# Side-chain changes in a minibinder against a Bacillus hydrolase-like protein

The target was a KANL3/Tex30 alpha/beta hydrolase-like domain-containing protein from an unclassified Bacillus: MAYTLFKHDESAGGLAIVLPGMGYTAQAPLLHFATGIYFEAGYDVLHVNYKYSRDEMEALSGEEFEGDVRAVIDNVLSESTYHDFSLIGKSIGTKALSYLLKDERFGLARVVWLTPLLHSDHVFEVMSSSGHDGLVVIGDQDPFYNEERYAELKRKPHLECHLVEGTEHSLQVEGNALRSIDVLKDVMVLVDGFCKKG

The starting design was an 83-residue minibinder: SLLDEFFELFAPLVSSGAPDPEDYRALSAFINDSDLSESELFLMELALDNPSFRLLFRRTNASADEAEDAFDEFFFDDDSRRR

Structure prediction before any mutation:
Amino acid sequence: MAYTLFKHDESAGGLAIVLPGMGYTAQAPLLHFATGIYFEAGYDVLHVNYKYSRDEMEALSGEEFEGDVRAVIDNVLSESTYHDFSLIGKSIGTKALSYLLKDERFGLARVVWLTPLLHSDHVFEVMSSSGHDGLVVIGDQDPFYNEERYAELKRKPHLECHLVEGTEHSLQVEGNALRSIDVLKDVMVLVDGFCKKG
Amino acid sequence: SLLDEFFELFAPLVSSGAPDPEDYRALSAFINDSDLSESELFLMELALDNPSFRLLFRRTNASADEAEDAFDEFFFDDDSRRR
């Protein structure tokens, strides 16, 4: 599994791990600018770049997906030492997050949940019970949005939840590119504020 | 199959014009009510999660079969040609 590690010239104390969607890559707008925000804040930034053929994807189990992601992270952490972790997940990347948050290395990590898979019992249960400080951003026209589960997450003291009206699974407004840029800015303001709170 | 049903619900989202909010609600109900395998989820996520695919095919008047063919061409056709 491919990865990119963006390192500062001096040793960084913290690592931000970007777990993209299957189709929403780490170079797509939300994750591109989140990478910039965390890098400017002094984090090294890891992009985990999954790419599967159709045949591989049709055979892929959740266990195999978790294992592929963990192998990248283990390799990077065997070569560099960090004392502080931030995890940024998008879509299917929030499934990877839900596995990683059981790892003691990430016990104090702060988490950004972008368009999380709220239909998934596992993702929802980890988000609600993990205790990790988290930012949650999802659109009300996202097919994975679940109103009852979102309302429960919004009551959790460790989560800062934002529902973005009129947006879908990319946090974009269909048919309106300029409005989607406005939304992108608003979401990146939330990410920047969350990053600086830690 | 569940993928066939997915593409029936997905086709309006990639057709010309802005999709109605009810198209997203129908797809959401399908996702929440269905027992999706992990591989089905990964493939559906690929279609839903790529803004370029959805933007670039929005102007087609796609049937479910045409939407599935466009999906395979967009995401996997280059992999086929390189083998």

The site consisted largely of loops. Binder helix 3 lay against target Met22, Met57 and Ile92 and reached the polar group of Lys90, Ser91 and His169. Helix 2 covered target His119, Pro143 and Phe144, while helices 4 and 5 formed salt bridges with target Glu174 and Arg54, respectively. All structures and effects described here are model predictions, plausible but untested by experiment.

## F42Y

According to the model, F42Y likely enhanced binding. Binder Phe42, in helix 3, had packed against target Met22, Met57, Leu60, Ser61, Phe65 and Ile92. Tyrosine lost the Phe65 contact but kept most of the hydrophobic packing and hydrogen-bonded to the Ser61 backbone. The pocket thus appeared to suit an aromatic ring with a polar tip. This candidate became the working design.

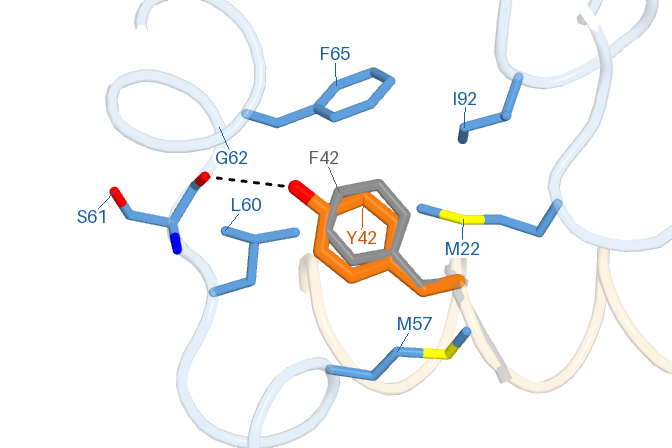
F42Y is shown with target Met22, Met57, Ser61 and Ile92, with the old side chain gray, the new one orange and target residues blue. Throughout, dashed lines are the polar contacts of just the one model drawn; only those that persist from model to model count as bonds in the text.

## D79N

For D79N, predicted binding was about the same as in the working design. Binder Asp79, in helix 5, had touched target Ser53 and hydrogen-bonded to the backbone of target Arg54. Neutral asparagine made no steady contact, which suggested that these interactions contributed little. Asp79 was retained.

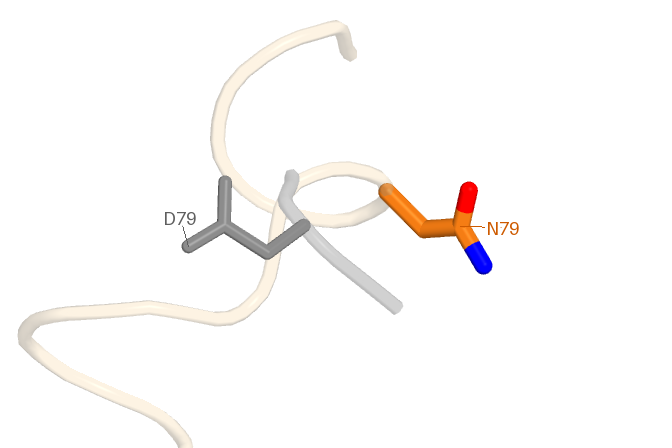
D79N is shown with the old binder laid onto the new pose and no target residue close enough to draw.

## E38D+N50Y

Introduced into the working design, E38D+N50Y produced no net change in predicted binding. In binder helix 3, the shorter Asp38 preserved the salt bridge to target Lys95, touched Ser61 and hydrogen-bonded to the Gly62 backbone. In the following loop, Tyr50 gave up asparagine's hydrogen bond and packing with target Gly23 and rested on target Tyr24 instead. Neither change was carried forward.

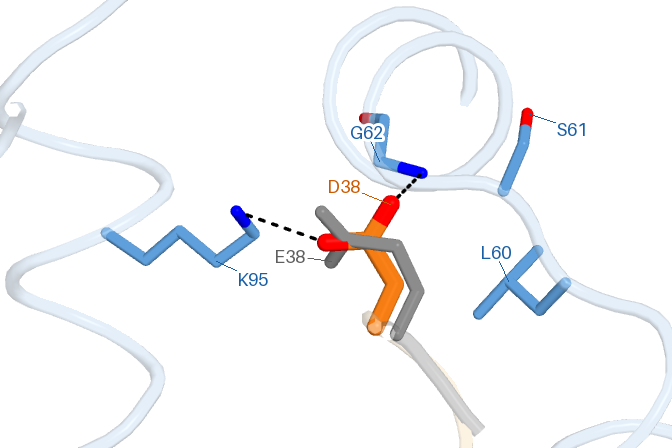
E38D is shown with target Leu60, Ser61, Gly62 and Lys95.

## L36F

L36F was expected to leave the complex about as stable as before. Binder Leu36, in the loop preceding helix 3, had only grazed target His119, and phenylalanine made no lasting contact. The larger hydrophobic group apparently found nothing to bury against, and leucine stayed.

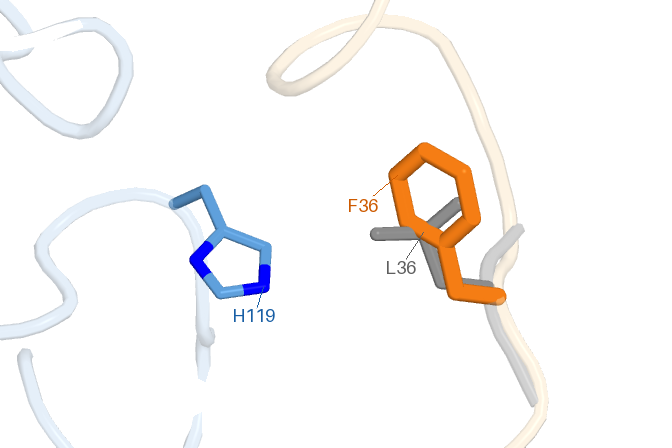
L36F is shown beside target His119.

## S28G

The S28G candidate was predicted to bind much like the working design. Binder Ser28, in helix 2, had packed on target Pro143 and hydrogen-bonded to the backbones of Pro143 and Tyr145. Glycine only brushed Pro143, and binder Asn32 also lost its hydrogen bonds. New contacts from helix 3 may have compensated. The change was not kept.

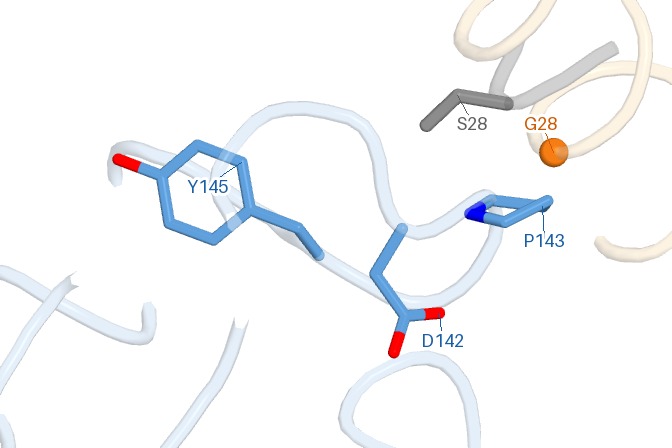
S28G is shown with target Asp142, Pro143 and Tyr145.

## Y24R+D49S

Y24R+D49S likely made the binder neither tighter nor looser. In helix 2, binder Tyr24 had packed on target Gln141 and Glu168; arginine lost Glu168 but added a hydrogen bond to Gln141. In helix 3, replacing Asp49 removed a salt bridge to target Lys90, a His169 contact and a backbone hydrogen bond with target Tyr24. Serine packed against target Gly23 and Tyr24 and formed a backbone hydrogen bond with Ser170. These exchanges may have balanced out, and the working design stood.

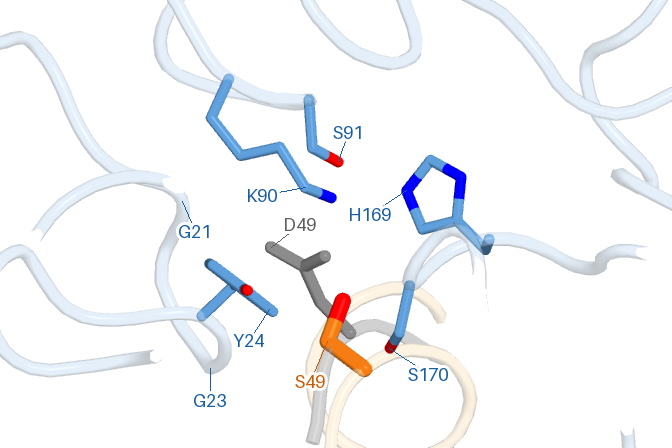
D49S is shown with target Gly23, Tyr24, Lys90, His169 and Ser170.

## Y42I

The model indicated that Y42I likely diminished binding. Binder Ile42 still touched target Met22, Met57, Leu60 and Ile92, but could not hydrogen-bond to the Ser61 backbone. A short, branched side chain probably also filled the pocket less well than a ring. Tyr42 was retained.

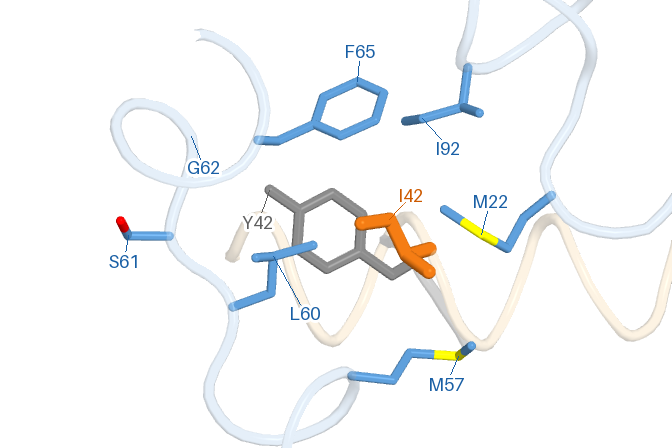
Y42I is shown with target Met22, Met57, Leu60, Ser61 and Ile92.

## Y42T+F71Q

For Y42T+F71Q, predicted binding was far weaker than in the working design. The model could not place this binder reliably, so its contacts were unknown. Threonine removed the ring from the target's Met22 and Met57 pocket, a likely cost given the isoleucine result. However, binder Phe71, in helix 5, had only skimmed target Arg54 and may have supported the binder's own fold. The two effects could not be separated, and both changes were dropped.

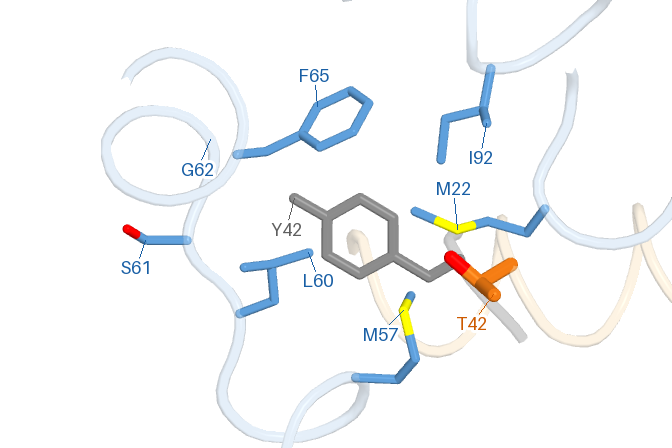
Y42T is shown with target Met22, Met57, Leu60, Ser61 and Ile92.

## N32H+D49G

Introduced together, N32H+D49G produced a predicted gain in binding. In binder helix 2, His32 kept asparagine's contact with target His119 and its hydrogen bond to the Tyr145 backbone. It replaced a hydrogen bond to Asn146 with packing, and its ring also reached Phe144.

Binder Gly49 lost aspartate's Lys90 salt bridge and side-chain packing but preserved the backbone hydrogen bond with target Tyr24, against which binder Pro51 now packed. Broader ring contact or removal of a partly buried charge could have helped, but neither change was tested alone. This candidate became the working design.

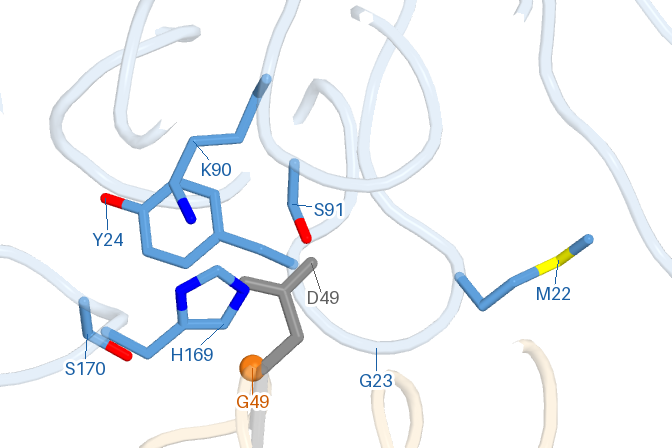
D49G is shown with target Gly23, Tyr24, Lys90, Ser91 and His169.

## Y24R

Y24R was expected to weaken the complex severely, and no reliable binding pose emerged. Binder Tyr24 now packed only on target Gln141, a contact too modest to explain the loss. Arginine had been tolerated earlier alongside Asn32 and Ser49, so its effect seemed to depend on the rest of the binder. Tyrosine stayed.

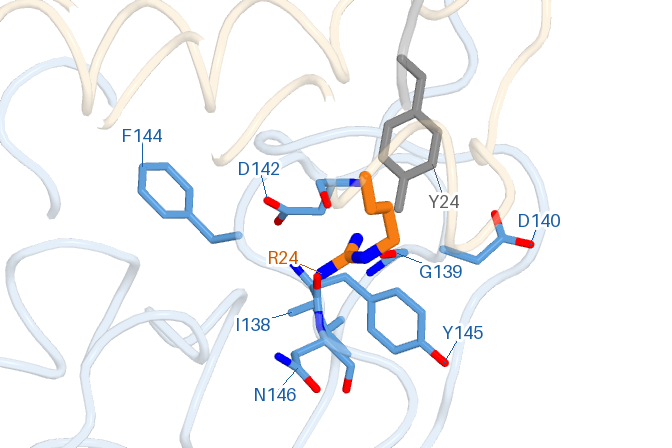
Y24R is shown laid onto the earlier design's pose, near target Asp140, Asp142, Phe144 and Tyr145.

## E45D

The E45D candidate was essentially no different from the working design in predicted binding. Binder Glu45, in helix 3, had packed among target Gly21, Met22, Ser91 and Ile92, hydrogen-bonding to Ser91 and the Met22 backbone. Aspartate packed less widely and lost Ser91, but kept the Met22 bond and added bonds to His169 and the Ile92 backbone. The site apparently offered donors for a carboxylate at either length. Glu45 was retained.

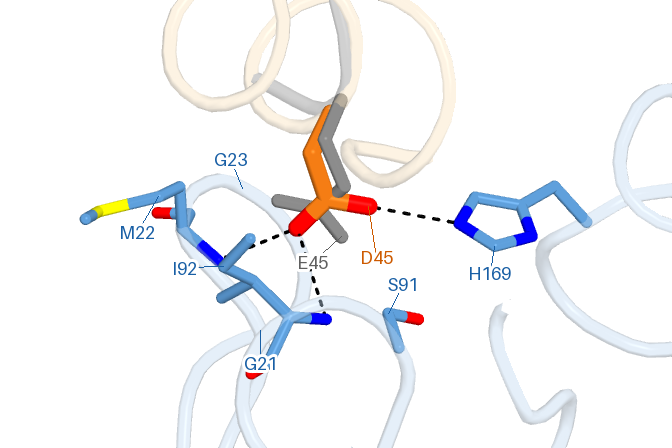
E45D is shown with target Met22, Ser91, Ile92 and His169.

## Y24R+L43F

Y24R+L43F likely made the binder much looser, and the model found no dependable pose. The changes replaced binder Tyr24, which had rested on target Gln141, and Leu43, in helix 3, which had rested on target Met57. Y24R alone had caused a similar predicted loss in this design, so the result said little about Phe43. Neither was kept.

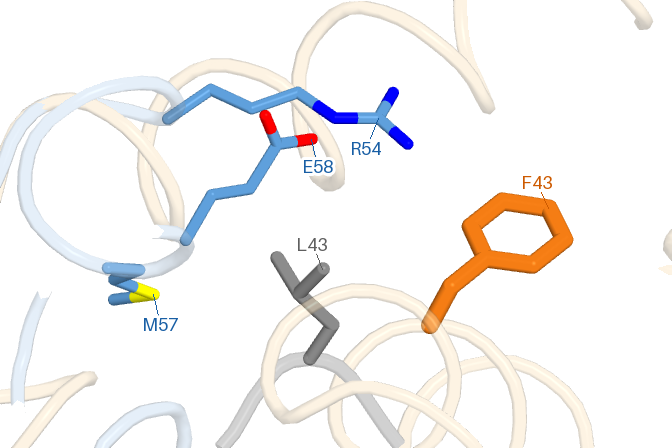
L43F is shown laid onto the earlier design's pose, beside target Arg54, Met57 and Glu58.

## E68D

According to the model, E68D likely reduced binding sharply, leaving no trustworthy pose. Binder Glu68, in helix 5, had made only marginal contact with target Arg54, so the contacts did not explain the result. Aspartate favors helices less than glutamate and might have disturbed the binder itself. Glu68 stayed.

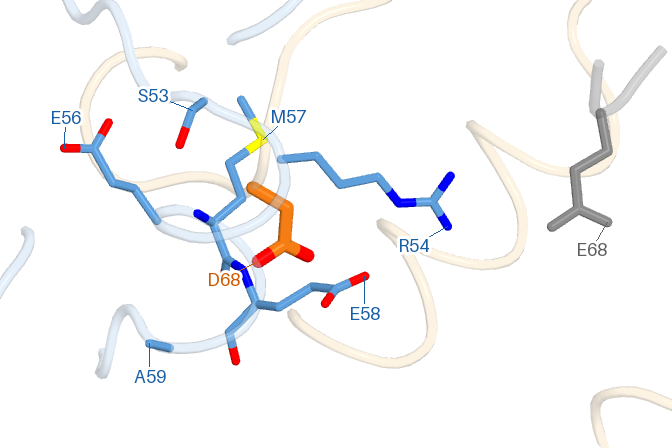
E68D is shown laid onto the earlier design's pose, near target Ser53, Arg54, Met57 and Glu58.

## L43F+E45D

For L43F+E45D, predicted binding roughly matched the working design. Binder Phe43 kept leucine's contact with target Met57 and extended to target Arg54 and Glu58. Asp45 again exchanged the bond to target Ser91 for one to His169. Since E45D alone was neutral, the added ring seemed tolerated but of little benefit. The pair was not adopted.

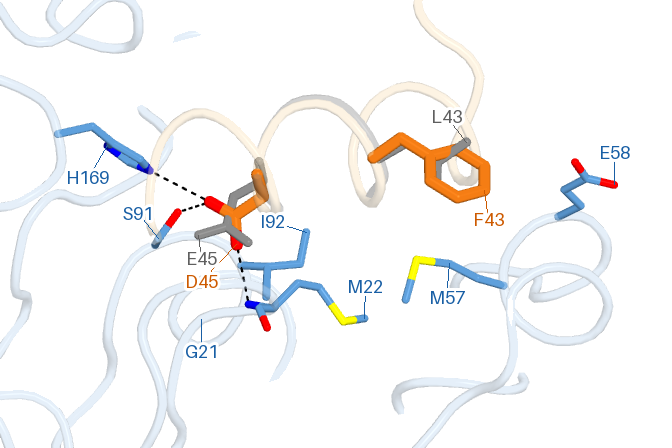
L43F+E45D is shown with target Met22, Met57, Glu58, Ser91, Ile92 and His169.

## E45D+D78S

Introduced into the working design, E45D+D78S produced no appreciable shift in predicted binding. Binder Asp45 hydrogen-bonded to target His169 and the Met22 and Ile92 backbones, as it had alone. At position 78 in helix 5, neither aspartate nor serine engaged the target steadily, consistent with little role for that charge. Neither change was carried forward.

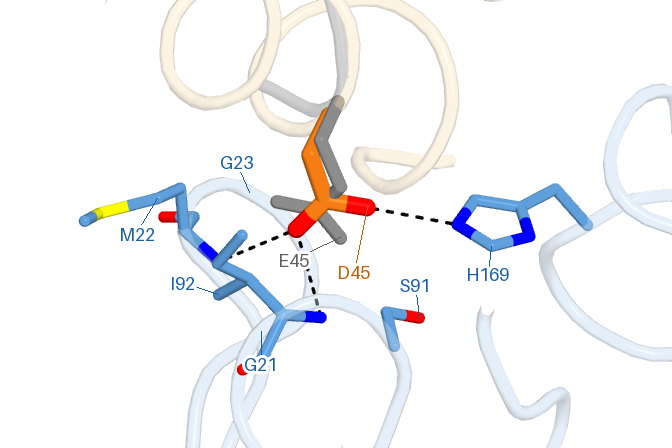
E45D is shown with target Met22, Ser91, Ile92 and His169.

## The final design and the target's preferences

The best design carried N32H+F42Y+D49G and was predicted to bind better than the start, with a confidently modelled interface: SLLDEFFELFAPLVSSGAPDPEDYRALSAFIHDSDLSESELYLMELALGNPSFRLLFRRTNASADEAEDAFDEFFFDDDSRRR

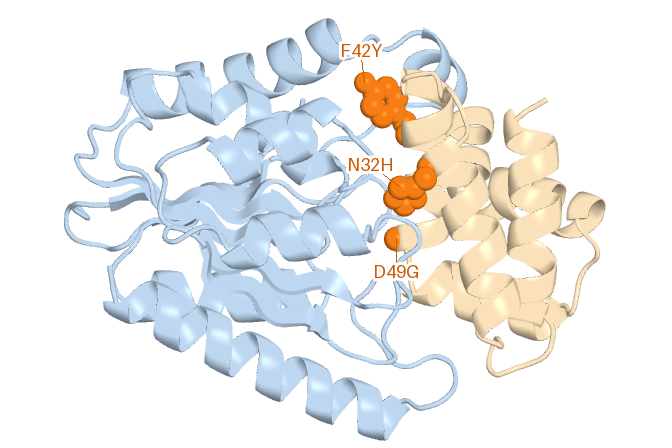
The final complex is shown with the target pale blue, the binder pale orange and the side chains that differ from the start as orange spheres.

The predictions favored an aromatic anchor at binder position 42, preferably tyrosine, which packed among target Met22, Met57, Leu60 and Ile92 while bonding to the Ser61 backbone. Hydrophobic binder residues Leu43 and Leu46 covered target Met57, and Leu27, Ile31, Leu41 and Leu48 covered the patch around target Pro143 and Phe144. Histidine at 32 and glycine at 49 were favored as a pair.

Either acidic residue suited binder position 45, facing target Ser91 and His169, and position 38, facing Lys95. Binder Arg54 and Arg58 paired with target Glu174, and binder Asp72 with target Arg54, although these were never varied. Extra bulk at 36 or 43 brought no evident gain. The predictions argued against small, branched side chains at 42, aspartate at 68, and arginine at 24 in a binder carrying His32 and Gly49.